# Reading an antibody interface with ribonuclease VapC, swap by swap

The starting design is an antibody Fv that sits against a largely helical face of ribonuclease VapC from Gammaproteobacteria, with its heavy chain making nearly all the contacts. Every structure and outcome described here is a computed prediction, untested at the bench.

Target: MLDTNIVSYFFRKNETVLAKLNAISLENLCISSITAAELIYGAEKRKNAKLSEMVALFLASMEIYDWNYVVAQRYGKLRAELEKSGNVMGNLDLMIAAHALSQNCILVTNDNAFQMIQNLNIENWTLMK

Starting design: VH: EVQLQQSGAELVKPGASVKLSCTASGFTVVLFYIHWVKQRPEQGLEWIGRIYALEGDIKYDPKFQGKATITADTSSNSAYLQLSSLTSEDTAVYYCSRSLFRTPLRYWGQGTLVTVSA VL: DIQMTQSPSSLSASLGGKVTITCKASQDVSKYLAWYQHKPGKGPRLLIHYASTLEPGIPSRFSGSGSGRDYSFSISNLEPEDIATYYCLQTYSPPTFGGGTKLEIK

Folding the sequences together gives this model.
């Protein structure tokens, strides 16, 4: 499951993200509907026809999982657990983390904050190996 | 499971056109560079061009400008190579391959033999 | 447009021996250079990328080196399965292949 930052690195042709993506032989790529919403918002905000077309093509090419009630149940438990520990994470990031956990997906992100989430599998494609 | 499946062999007459297909499985063709490569036994491997459908970016080697037309179709998850005004010099095996930016052409189709004969 | 000059065009060597193939680019390709094996009736097989990085599943008797404009590829401990034509490819710009090296084992 790709987060929004990794998708942005892909659009900007970051060499390590591109190399990781090109080396994949067995993985199905997916995103949360939350990530889809952020990408659509970014395109609408800029009002650039080429960017909007590229985002639309990208989203049509991806498996997008709906953020649903089952994910909401996991999110609520996760948020309460983190707040009890005194940990703070942005609401959208936490929604994406809960979604990756619910789908048994590897979360691809460059944000170290996700490491605080127990049992979340994380890969950072902006790093060399 | 990343695979590129190419269309079958073609026998065509000089002056005609032919359209070759390359269908992707295990990935979405739009997100990658899809290249076409010509192979003649005596001439080795020649890069024809590539398409990056996400950005609408198509590039050709100058030798193939006007000869080759590369397209992609998201709904069939396929790329195509059209060769026009065929001559005996166009008799070759044609490969499709996947890369992204400066990464290598790592995954290849099985090749399509095109034979141009009167 | 980057020209790749591959040498030699053909090689004959003994089993268990070592061969070296070179490619010279007309300009700096910054190690965006790959080596391929091509056998009749099969598609090209990637052996080495980024000048020296061995692909998964490729035996360690294959090796590559170089930088800038000058690149080398070697096969040590030659086996009968190594009979093929070998190509370099630069991917720094629109890709261009070297002319190929046909390897025979005597």
């Amino acid at each position: 499951m790709l987060d929004t930052n990794i998708v942005s690195y892909f659009f900007r042709k970051n060499e390590t993200v591109l190399a990781k993506l090109n080396a994949i032989s067995l993985e199905n790529l997916c995103i949360s509907s939350i990530t889809a919403a952020e990408l659509i918002y970014g395109a609408e905000k800029r009002k650039n026809a080429k960017l909007s077309e590229m985002v639309a093509l990208f989203l049509a090419s991806m498996e997008i999982y709906d953020w649903n009630y089952v994910v909401a149940q996991r999110y609520g438990k996760l948020r309460a657990e983190l707040e009890k520990s005194g940990n703070v994470m942005g609401n959208l990031d936490l929604m994406i983390a809960a979604h990756a956990l619910s789908q048994n997906c590897i979360l691809v992100t460059n944000d170290n904050a996700f490491q605080m989430i127990q049992n979340l599998n994380i890969e950072n494609w902006t790093l060399m190996k | 499971e990343v695979q590129l499946q190419q269309s079958g062999a073609e026998l065509v007459k000089p002056g005609a056109s032919v359209k070759l297909s390359c269908t992707a499985s295990g990935f979405t063709v739009v997100l990658f560079y899809i290249h076409w490569v010509k192979q003649r036994p005596e001439q080795g491997l020649e890069w024809i061009g590539r398409i990056y459908a996400l950005e609408g970016d198509i590039k050709y080697d100058p030798k193939f400008q006007g000869k080759a037309t590369i397209t992609a179709d998201t709904s069939s998850n396929s790329a195509y190579l059209q060769l026009s005004s065929l001559t005996s010099e166009d008799t070759a095996v044609y490969y499709c391959s996947r890369s992204l930016f400066r990464t290598p052409l790592r995954y290849w189709g099985q090749g399509t033999l095109v034979t141009v004969s009167a | 447009d980057i020209q790749m000059t591959q040498s030699p065009s053909s090689l004959s060597a003994s089993l268990g021996g070592k061969v070296t193939i070179t490619c010279k680019a007309s300009q700096d390709v910054s190690k965006y250079l790959a080596w391929y094996q091509h056998k009749p009736g099969k598609g090209p097989r990637l052996l080495i990328h980024y000048a020296s990085t061995l692909e998964p599943g490729i035996p360690s008797r294959f090796s590559g080196s170089g930088s800038g404009r000058d690149y080398s590829f070697s096969i040590s401990n030659l086996e009968p399965e190594d009979i093929a034509t070998y190509y370099c490819l630069q991917t720094y710009s629109p890709p261009t292949f070297g002319g190929g090296t046909k390897l025979e084992i005597k």

Residues are numbered sequentially along each chain, not by an antibody numbering scheme.

Heavy-chain Leu31 in CDR-H1 and Leu54 in CDR-H2 cover a hydrophobic patch around target Phe10 and Phe58. CDR-H3 lies along the helix carrying target Leu18, Leu21 and Asn22, where heavy-chain Leu100 supplies packing and heavy-chain Arg98 and Thr103 supply hydrogen bonds. Heavy-chain Glu55 forms a salt bridge with target Lys13, while heavy-chain Arg102 and light-chain Tyr32 engage target Glu15. This design is the first running best, and each variant is built on the running best of the moment.

## Heavy-chain phenylalanine 32 to serine, tyrosine 52 to valine, leucine 54 to methionine and leucine 100 to valine

Phe32 rests on target Leu21, and Tyr52 grazes target Phe10. Leu54 lies against target Phe10, Met54, Leu57 and Phe58, and Leu100 against target Leu18, Leu21 and Asn22.

With these swaps in place, the binder is predicted to fall far below the running best. No reliable pose emerges. The loss of hydrophobic bulk is a plausible cause, but no single swap can be blamed.

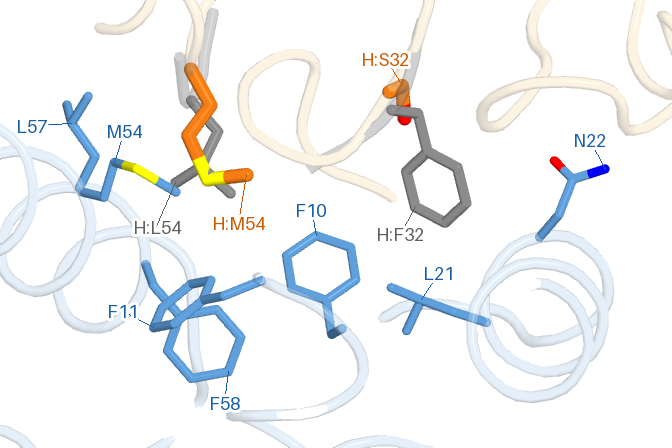
Heavy-chain leucine 54 to methionine and phenylalanine 32 to serine, with old side chains in gray, new ones in orange, and target residues including Phe10, Leu21 and Phe58 in blue. Only one of the repeated predictions is pictured each time, with dashes for its possible hydrogen bonds; only those that persist from model to model count as bonds in the text.

## Heavy-chain threonine 28 to asparagine, leucine 54 to tryptophan, serine 99 to threonine and threonine 103 to leucine

Thr28 touches target Ser61, Leu54 occupies the hydrophobic patch, and Ser99 brushes target Asn22. Thr103 meets target Ala19 and hydrogen-bonds to target Asn22.

In terms of predicted binding, this set is a large step backward. The variant cannot be placed with confidence. Tryptophan may crowd the patch, and leucine lacks threonine's hydroxyl, but their effects cannot be separated from the rest.

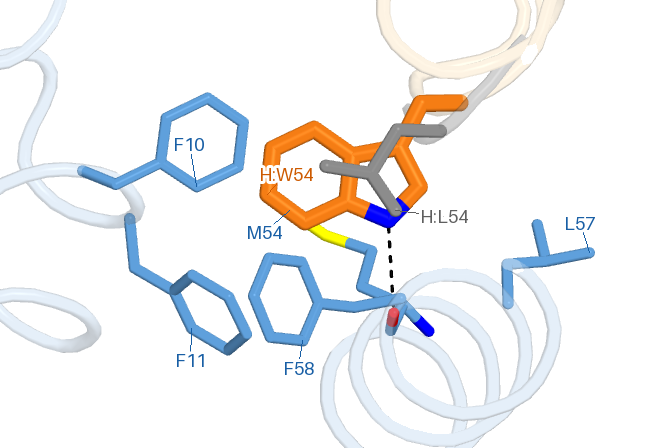
Heavy-chain leucine 54 to tryptophan beside target Phe10, Phe11, Met54, Leu57 and Phe58.

## Heavy-chain leucine 54 to asparagine

Here Leu54, nestled among the target's nonpolar side chains, changes alone.

The computed verdict is a heavy loss, again without a trustworthy pose. Asparagine is close to leucine in size, so polarity is the likely problem: burying an amide costs hydrogen bonds to water that this patch cannot readily replace.

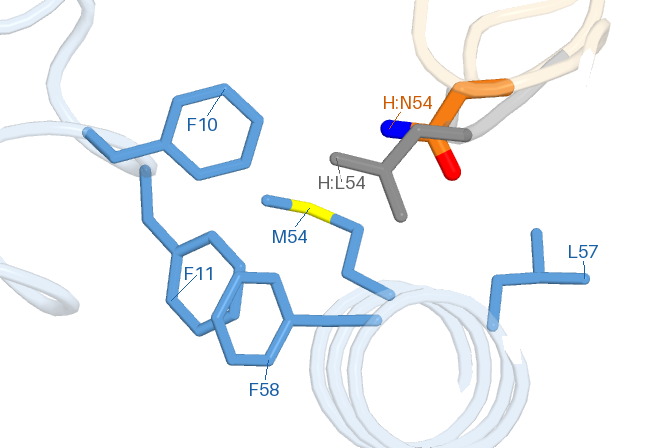
Heavy-chain leucine 54 to asparagine beside target Phe10, Phe11, Met54, Leu57 and Phe58.

## Heavy-chain threonine 28 to glutamine, leucine 100 to phenylalanine and proline 104 to threonine, with light-chain tyrosine 32 to alanine

Thr28 meets target Ser61, Leu100 lies along the target helix, and Pro104 skims target Asn22. Light-chain Tyr32 hydrogen-bonds to target Glu15.

The predicted affinity trails far behind that of the running best, and the binding geometry is uncertain. A rigid ring may fit poorly where Leu100 sits, though any of these swaps could contribute.

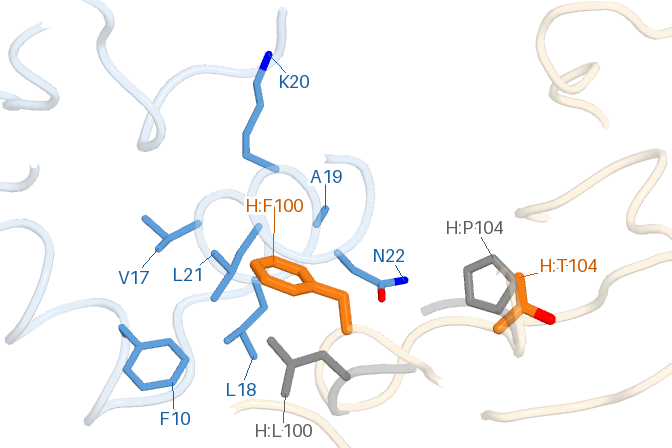
Heavy-chain leucine 100 to phenylalanine and proline 104 to threonine, overlaid on the earlier design's pose near target Phe10, Leu18, Leu21 and Asn22.

## Heavy-chain threonine 28 to serine

Thr28 leans on target Ser61. Serine keeps its hydroxyl and drops its methyl group.

This variant is predicted to be a stronger binder and becomes the running best. Ser28 keeps the contact and adds a hydrogen bond to target Ser61, although heavy-chain Leu31 loses touch with target Phe10. Without the methyl branch, the hydroxyl can probably turn toward its partner more easily.

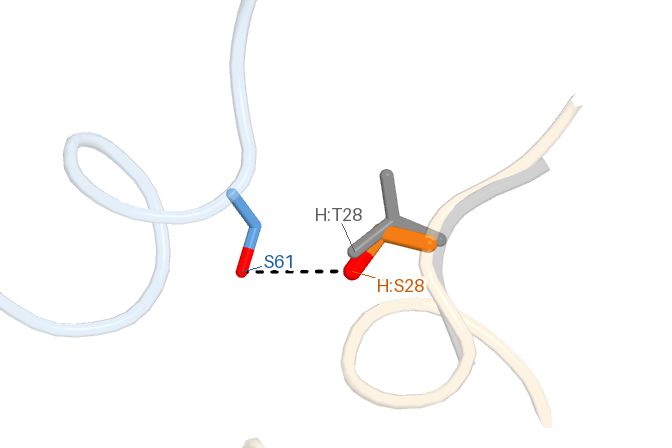
Heavy-chain threonine 28 to serine beside target Ser61.

## Heavy-chain leucine 54 to glycine

This swap removes the side chain that reaches target Phe10, Met54, Leu57 and Phe58.

Its modelled effect is strongly unfavorable, and no convincing pose remains. Together with the asparagine result, this suggests that the patch needs a nonpolar side chain to cover it.

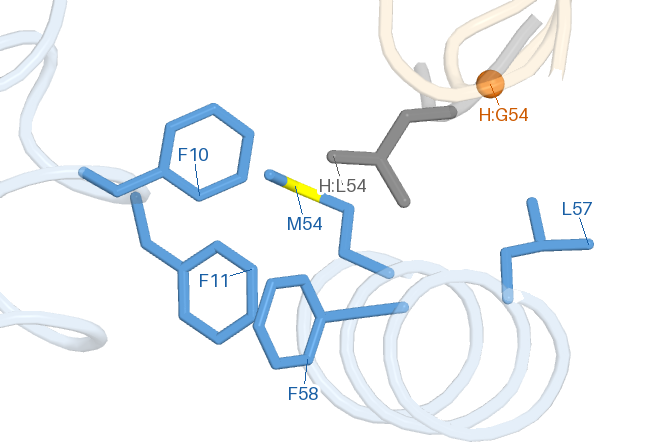
Heavy-chain leucine 54 to glycine beside target Phe10, Phe11, Met54, Leu57 and Phe58.

## Heavy-chain serine 99 to glycine

Ser99 sits early in CDR-H3 and makes only glancing contact with target Asn22.

With glycine in place, the binder is predicted to outperform the running best by a wide margin, and the swap is kept. Gly99 still only grazes the target. Elsewhere, heavy-chain Leu54 gains contact with target Phe11, and heavy-chain Phe101 leaves target Leu18. These shifts do not clearly explain so large a gain. Glycine permits unusual backbone angles, which may let the loop settle with less strain.

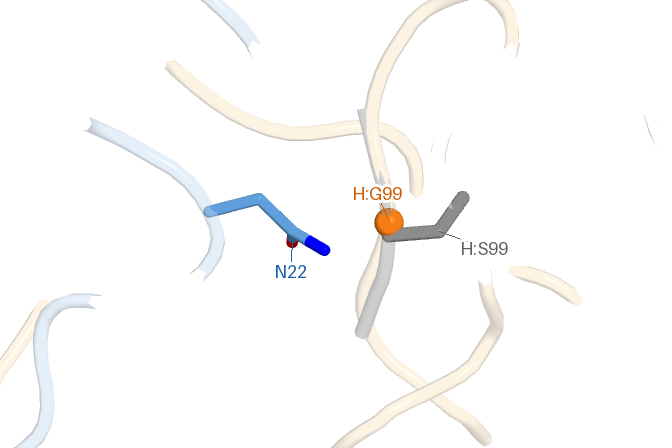
Heavy-chain serine 99 to glycine beside target Asn22.

## Heavy-chain phenylalanine 32 to proline

Phe32 sets its ring against target Leu21.

For predicted binding, this swap is a step backward. Pro32 makes no lasting target contact. Heavy-chain Glu1 and Gly26 gain hydrogen bonds to target Glu27, and heavy-chain Phe27 meets target Leu26. Meanwhile, target Ser25 loses the backbone hydrogen bond with heavy-chain Val2 and the packing with heavy-chain Tyr107 that it has in the running best. The new contacts apparently cannot make up for these losses and the missing ring.

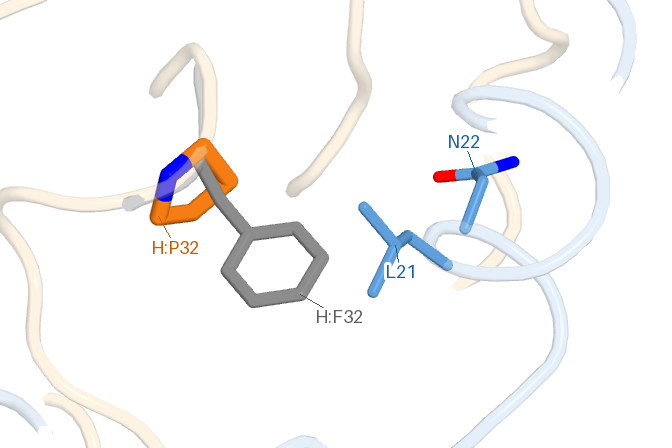
Heavy-chain phenylalanine 32 to proline beside target Leu21 and Asn22.

## Heavy-chain alanine 53 to leucine, phenylalanine 101 to tyrosine and tyrosine 107 to phenylalanine, with light-chain lysine 31 to asparagine

Ala53 brushes target Leu57, and Phe101 now rests on target Lys13. Tyr107 hydrogen-bonds to the backbone of target Ala23 and touches target Ser25. Light-chain Lys31 has no consistent target partner.

The computed verdict is a gain, and all these swaps carry forward. Phe107 trades the hydrogen bond for packing across target Ala23, Ile24 and Ser25, while the other new residues behave much like their predecessors. The ring may seat better without its hydroxyl, but this variant does not isolate that effect.

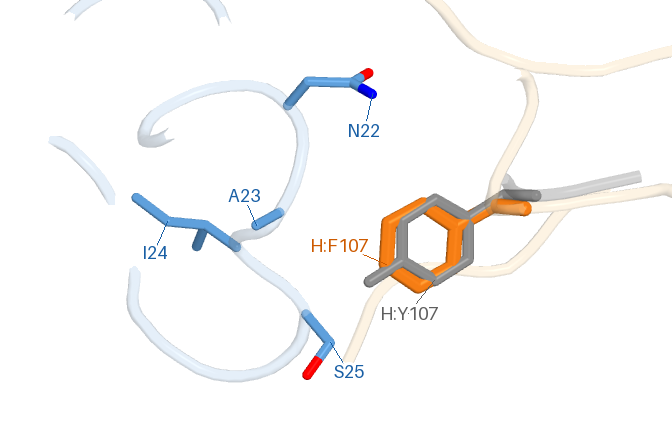
Heavy-chain tyrosine 107 to phenylalanine beside target Asn22, Ala23, Ile24 and Ser25.

## Heavy-chain phenylalanine 32 to leucine

Phe32 still contacts target Leu21. Leucine offers a smaller, branched hydrophobic group.

The expected affinity falls far short of the running best, with no dependable pose to inspect. Since proline also loses ground here, the position seems to need the ring's size or flat shape as well as its nonpolar character.

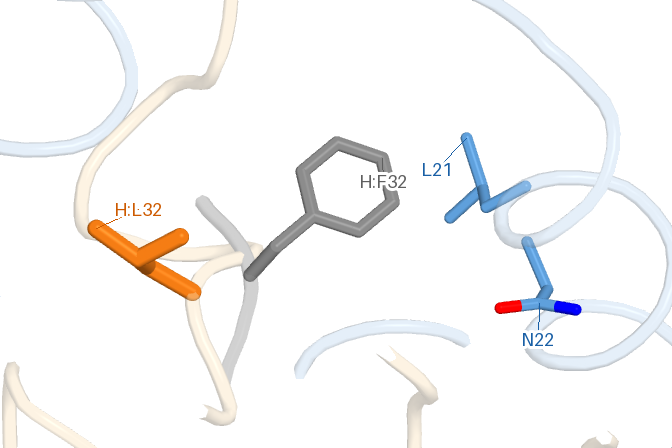
Heavy-chain phenylalanine 32 to leucine beside target Leu21 and Asn22.

## Light-chain tyrosine 32 to aspartate

Tyr32 lies against target Glu15 and hydrogen-bonds to it.

This variant is predicted to bind about equally well, so the running best stays. Asp32 puts a negative charge near target Glu15 but forms a salt bridge with target Lys129, and heavy-chain Tyr101 picks up target Leu18. The gains and penalties may roughly cancel.

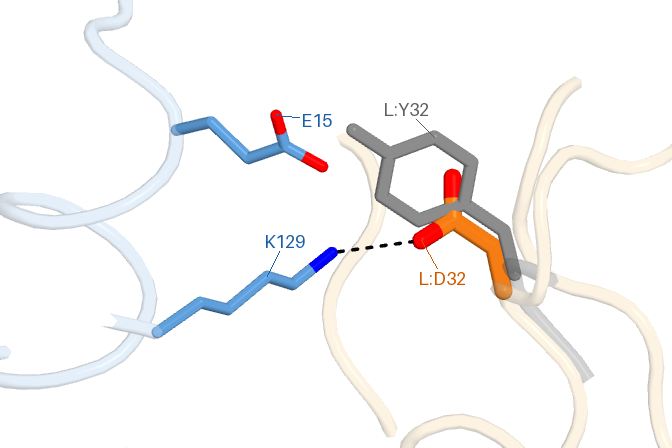
Light-chain tyrosine 32 to aspartate with target Glu15 and Lys129.

## Heavy-chain threonine 103 to tryptophan

In the running best, Thr103 touches target Leu18 and Asn22 and hydrogen-bonds to the latter.

The modelled effect is unfavorable. Trp103 spreads over target Glu15, Leu18, Ala19 and Asn22 and hydrogen-bonds to Glu15. Heavy-chain Leu100 and Tyr101 also add contacts. However, heavy-chain Ser28 loses its hydrogen bond to target Ser61, and heavy-chain Leu54 parts from target Phe11. The bulky ring may shift the whole binder, enriching one region at another's expense.

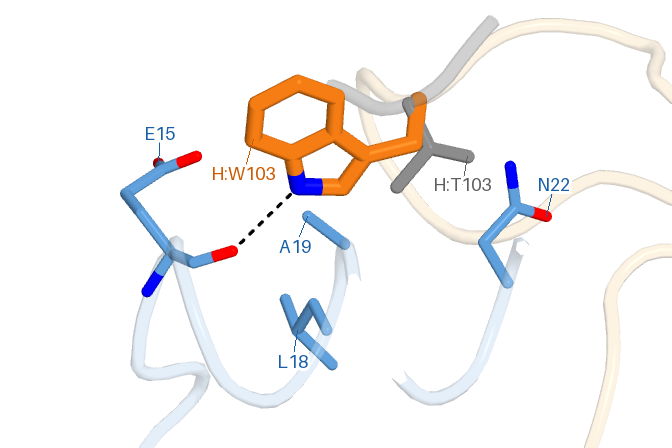
Heavy-chain threonine 103 to tryptophan beside target Glu15, Leu18, Ala19 and Asn22.

## Heavy-chain tyrosine 52 to phenylalanine

Tyr52 only skims target Phe10, and this swap removes its hydroxyl.

With phenylalanine in place, the binder is predicted to roughly match the running best, which keeps its tyrosine. Phe52 has no persistent target contact, while heavy-chain Tyr101 gains one with target Leu18. The hydroxyl appears to contribute little.

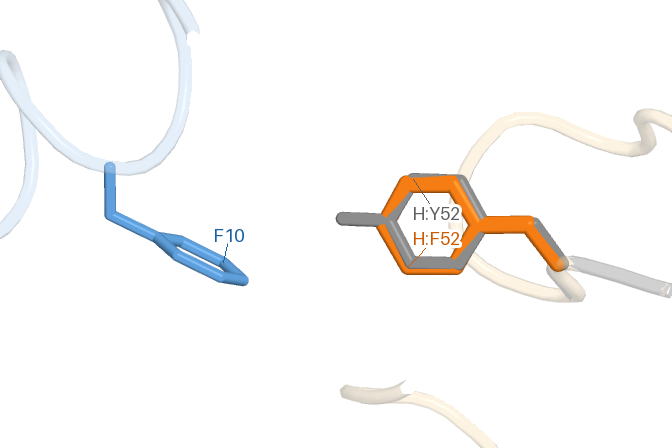
Heavy-chain tyrosine 52 to phenylalanine near target Phe10.

## Light-chain tyrosine 32 to phenylalanine

Tyr32 engages target Glu15 through both packing and a hydrogen bond.

In predicted binding, this swap is neither a clear gain nor a clear loss, and it is not kept. Phe32 retains only the packing. As with aspartate, the hydrogen bond seems dispensable, perhaps because water can satisfy the glutamate instead.

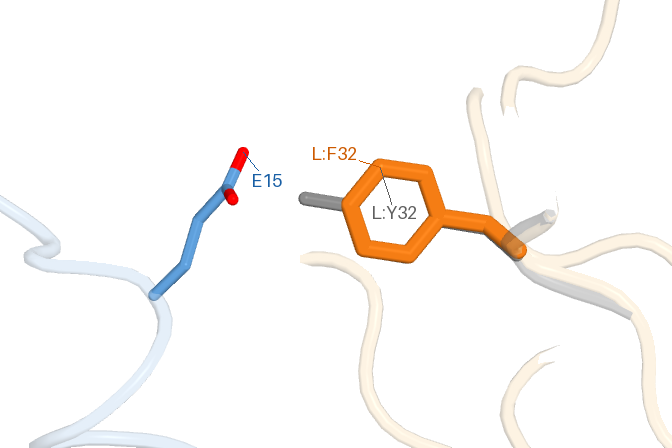
Light-chain tyrosine 32 to phenylalanine beside target Glu15.

## Heavy-chain leucine 100 to proline

Leu100 spans target Leu18, Leu21 and Asn22.

The computed verdict is a large loss. Pro100 no longer reaches target Leu21. Heavy-chain Arg98 exchanges hydrogen bonds to the target backbone at Asn22 and Ile24 for bonding at Leu21, and heavy-chain Phe107 leaves target Ala23. Heavy-chain Leu31 and Tyr33 gain contacts with target Met62 and Lys13, respectively. Proline's short reach and constrained backbone probably disturb how CDR-H3 follows the helix.

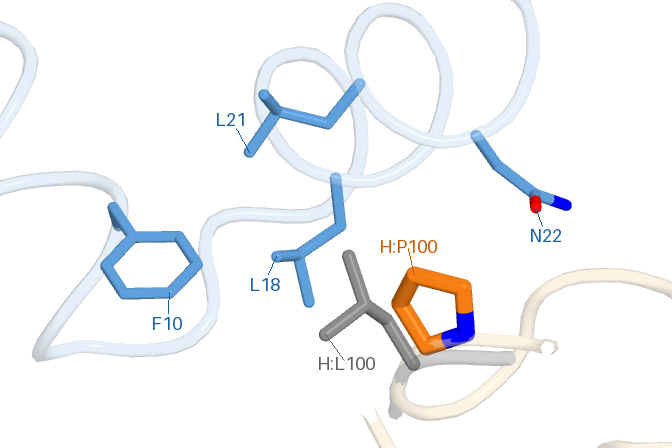
Heavy-chain leucine 100 to proline beside target Phe10, Leu18, Leu21 and Asn22.

## The resulting design

The overall best carries heavy-chain Ser28, Leu53, Gly99, Tyr101 and Phe107, plus light-chain Asn31. It is predicted to bind far better than the start, and its interface is modelled with confidence.

Final design: VH: EVQLQQSGAELVKPGASVKLSCTASGFSVVLFYIHWVKQRPEQGLEWIGRIYLLEGDIKYDPKFQGKATITADTSSNSAYLQLSSLTSEDTAVYYCSRGLYRTPLRFWGQGTLVTVSA VL: DIQMTQSPSSLSASLGGKVTITCKASQDVSNYLAWYQHKPGKGPRLLIHYASTLEPGIPSRFSGSGSGRDYSFSISNLEPEDIATYYCLQTYSPPTFGGGTKLEIK

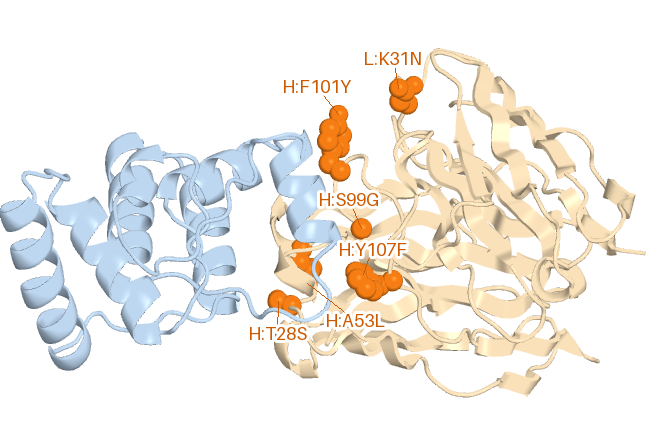
The whole final complex, with the target in pale blue, the binder in pale orange and the side chains that differ from the start as orange spheres.

## What this target wants from a binder

The predictions favor well-fitted hydrophobic side chains at the heart of the interface: heavy-chain Leu54 on the patch around target Phe10 and Phe58, and heavy-chain Phe32 and Leu100 against target Leu21. Around them, they favor small hydrogen-bonding residues, with heavy-chain Ser28 facing target Ser61 and heavy-chain Thr103 facing target Asn22, along with glycine at heavy-chain position 99. Heavy-chain Phe107 suits the stretch from target Ala23 to Ser25, though its support comes only from a combined variant. Light-chain position 32 tolerates aspartate or phenylalanine, and heavy-chain position 52 can spare its hydroxyl.

On the heavy chain, the predictions argue against a polar or missing side chain at 54, leucine or proline at 32, proline at 100 and tryptophan at 103. They favor preserving the fit of the whole interface over adding contacts in one place.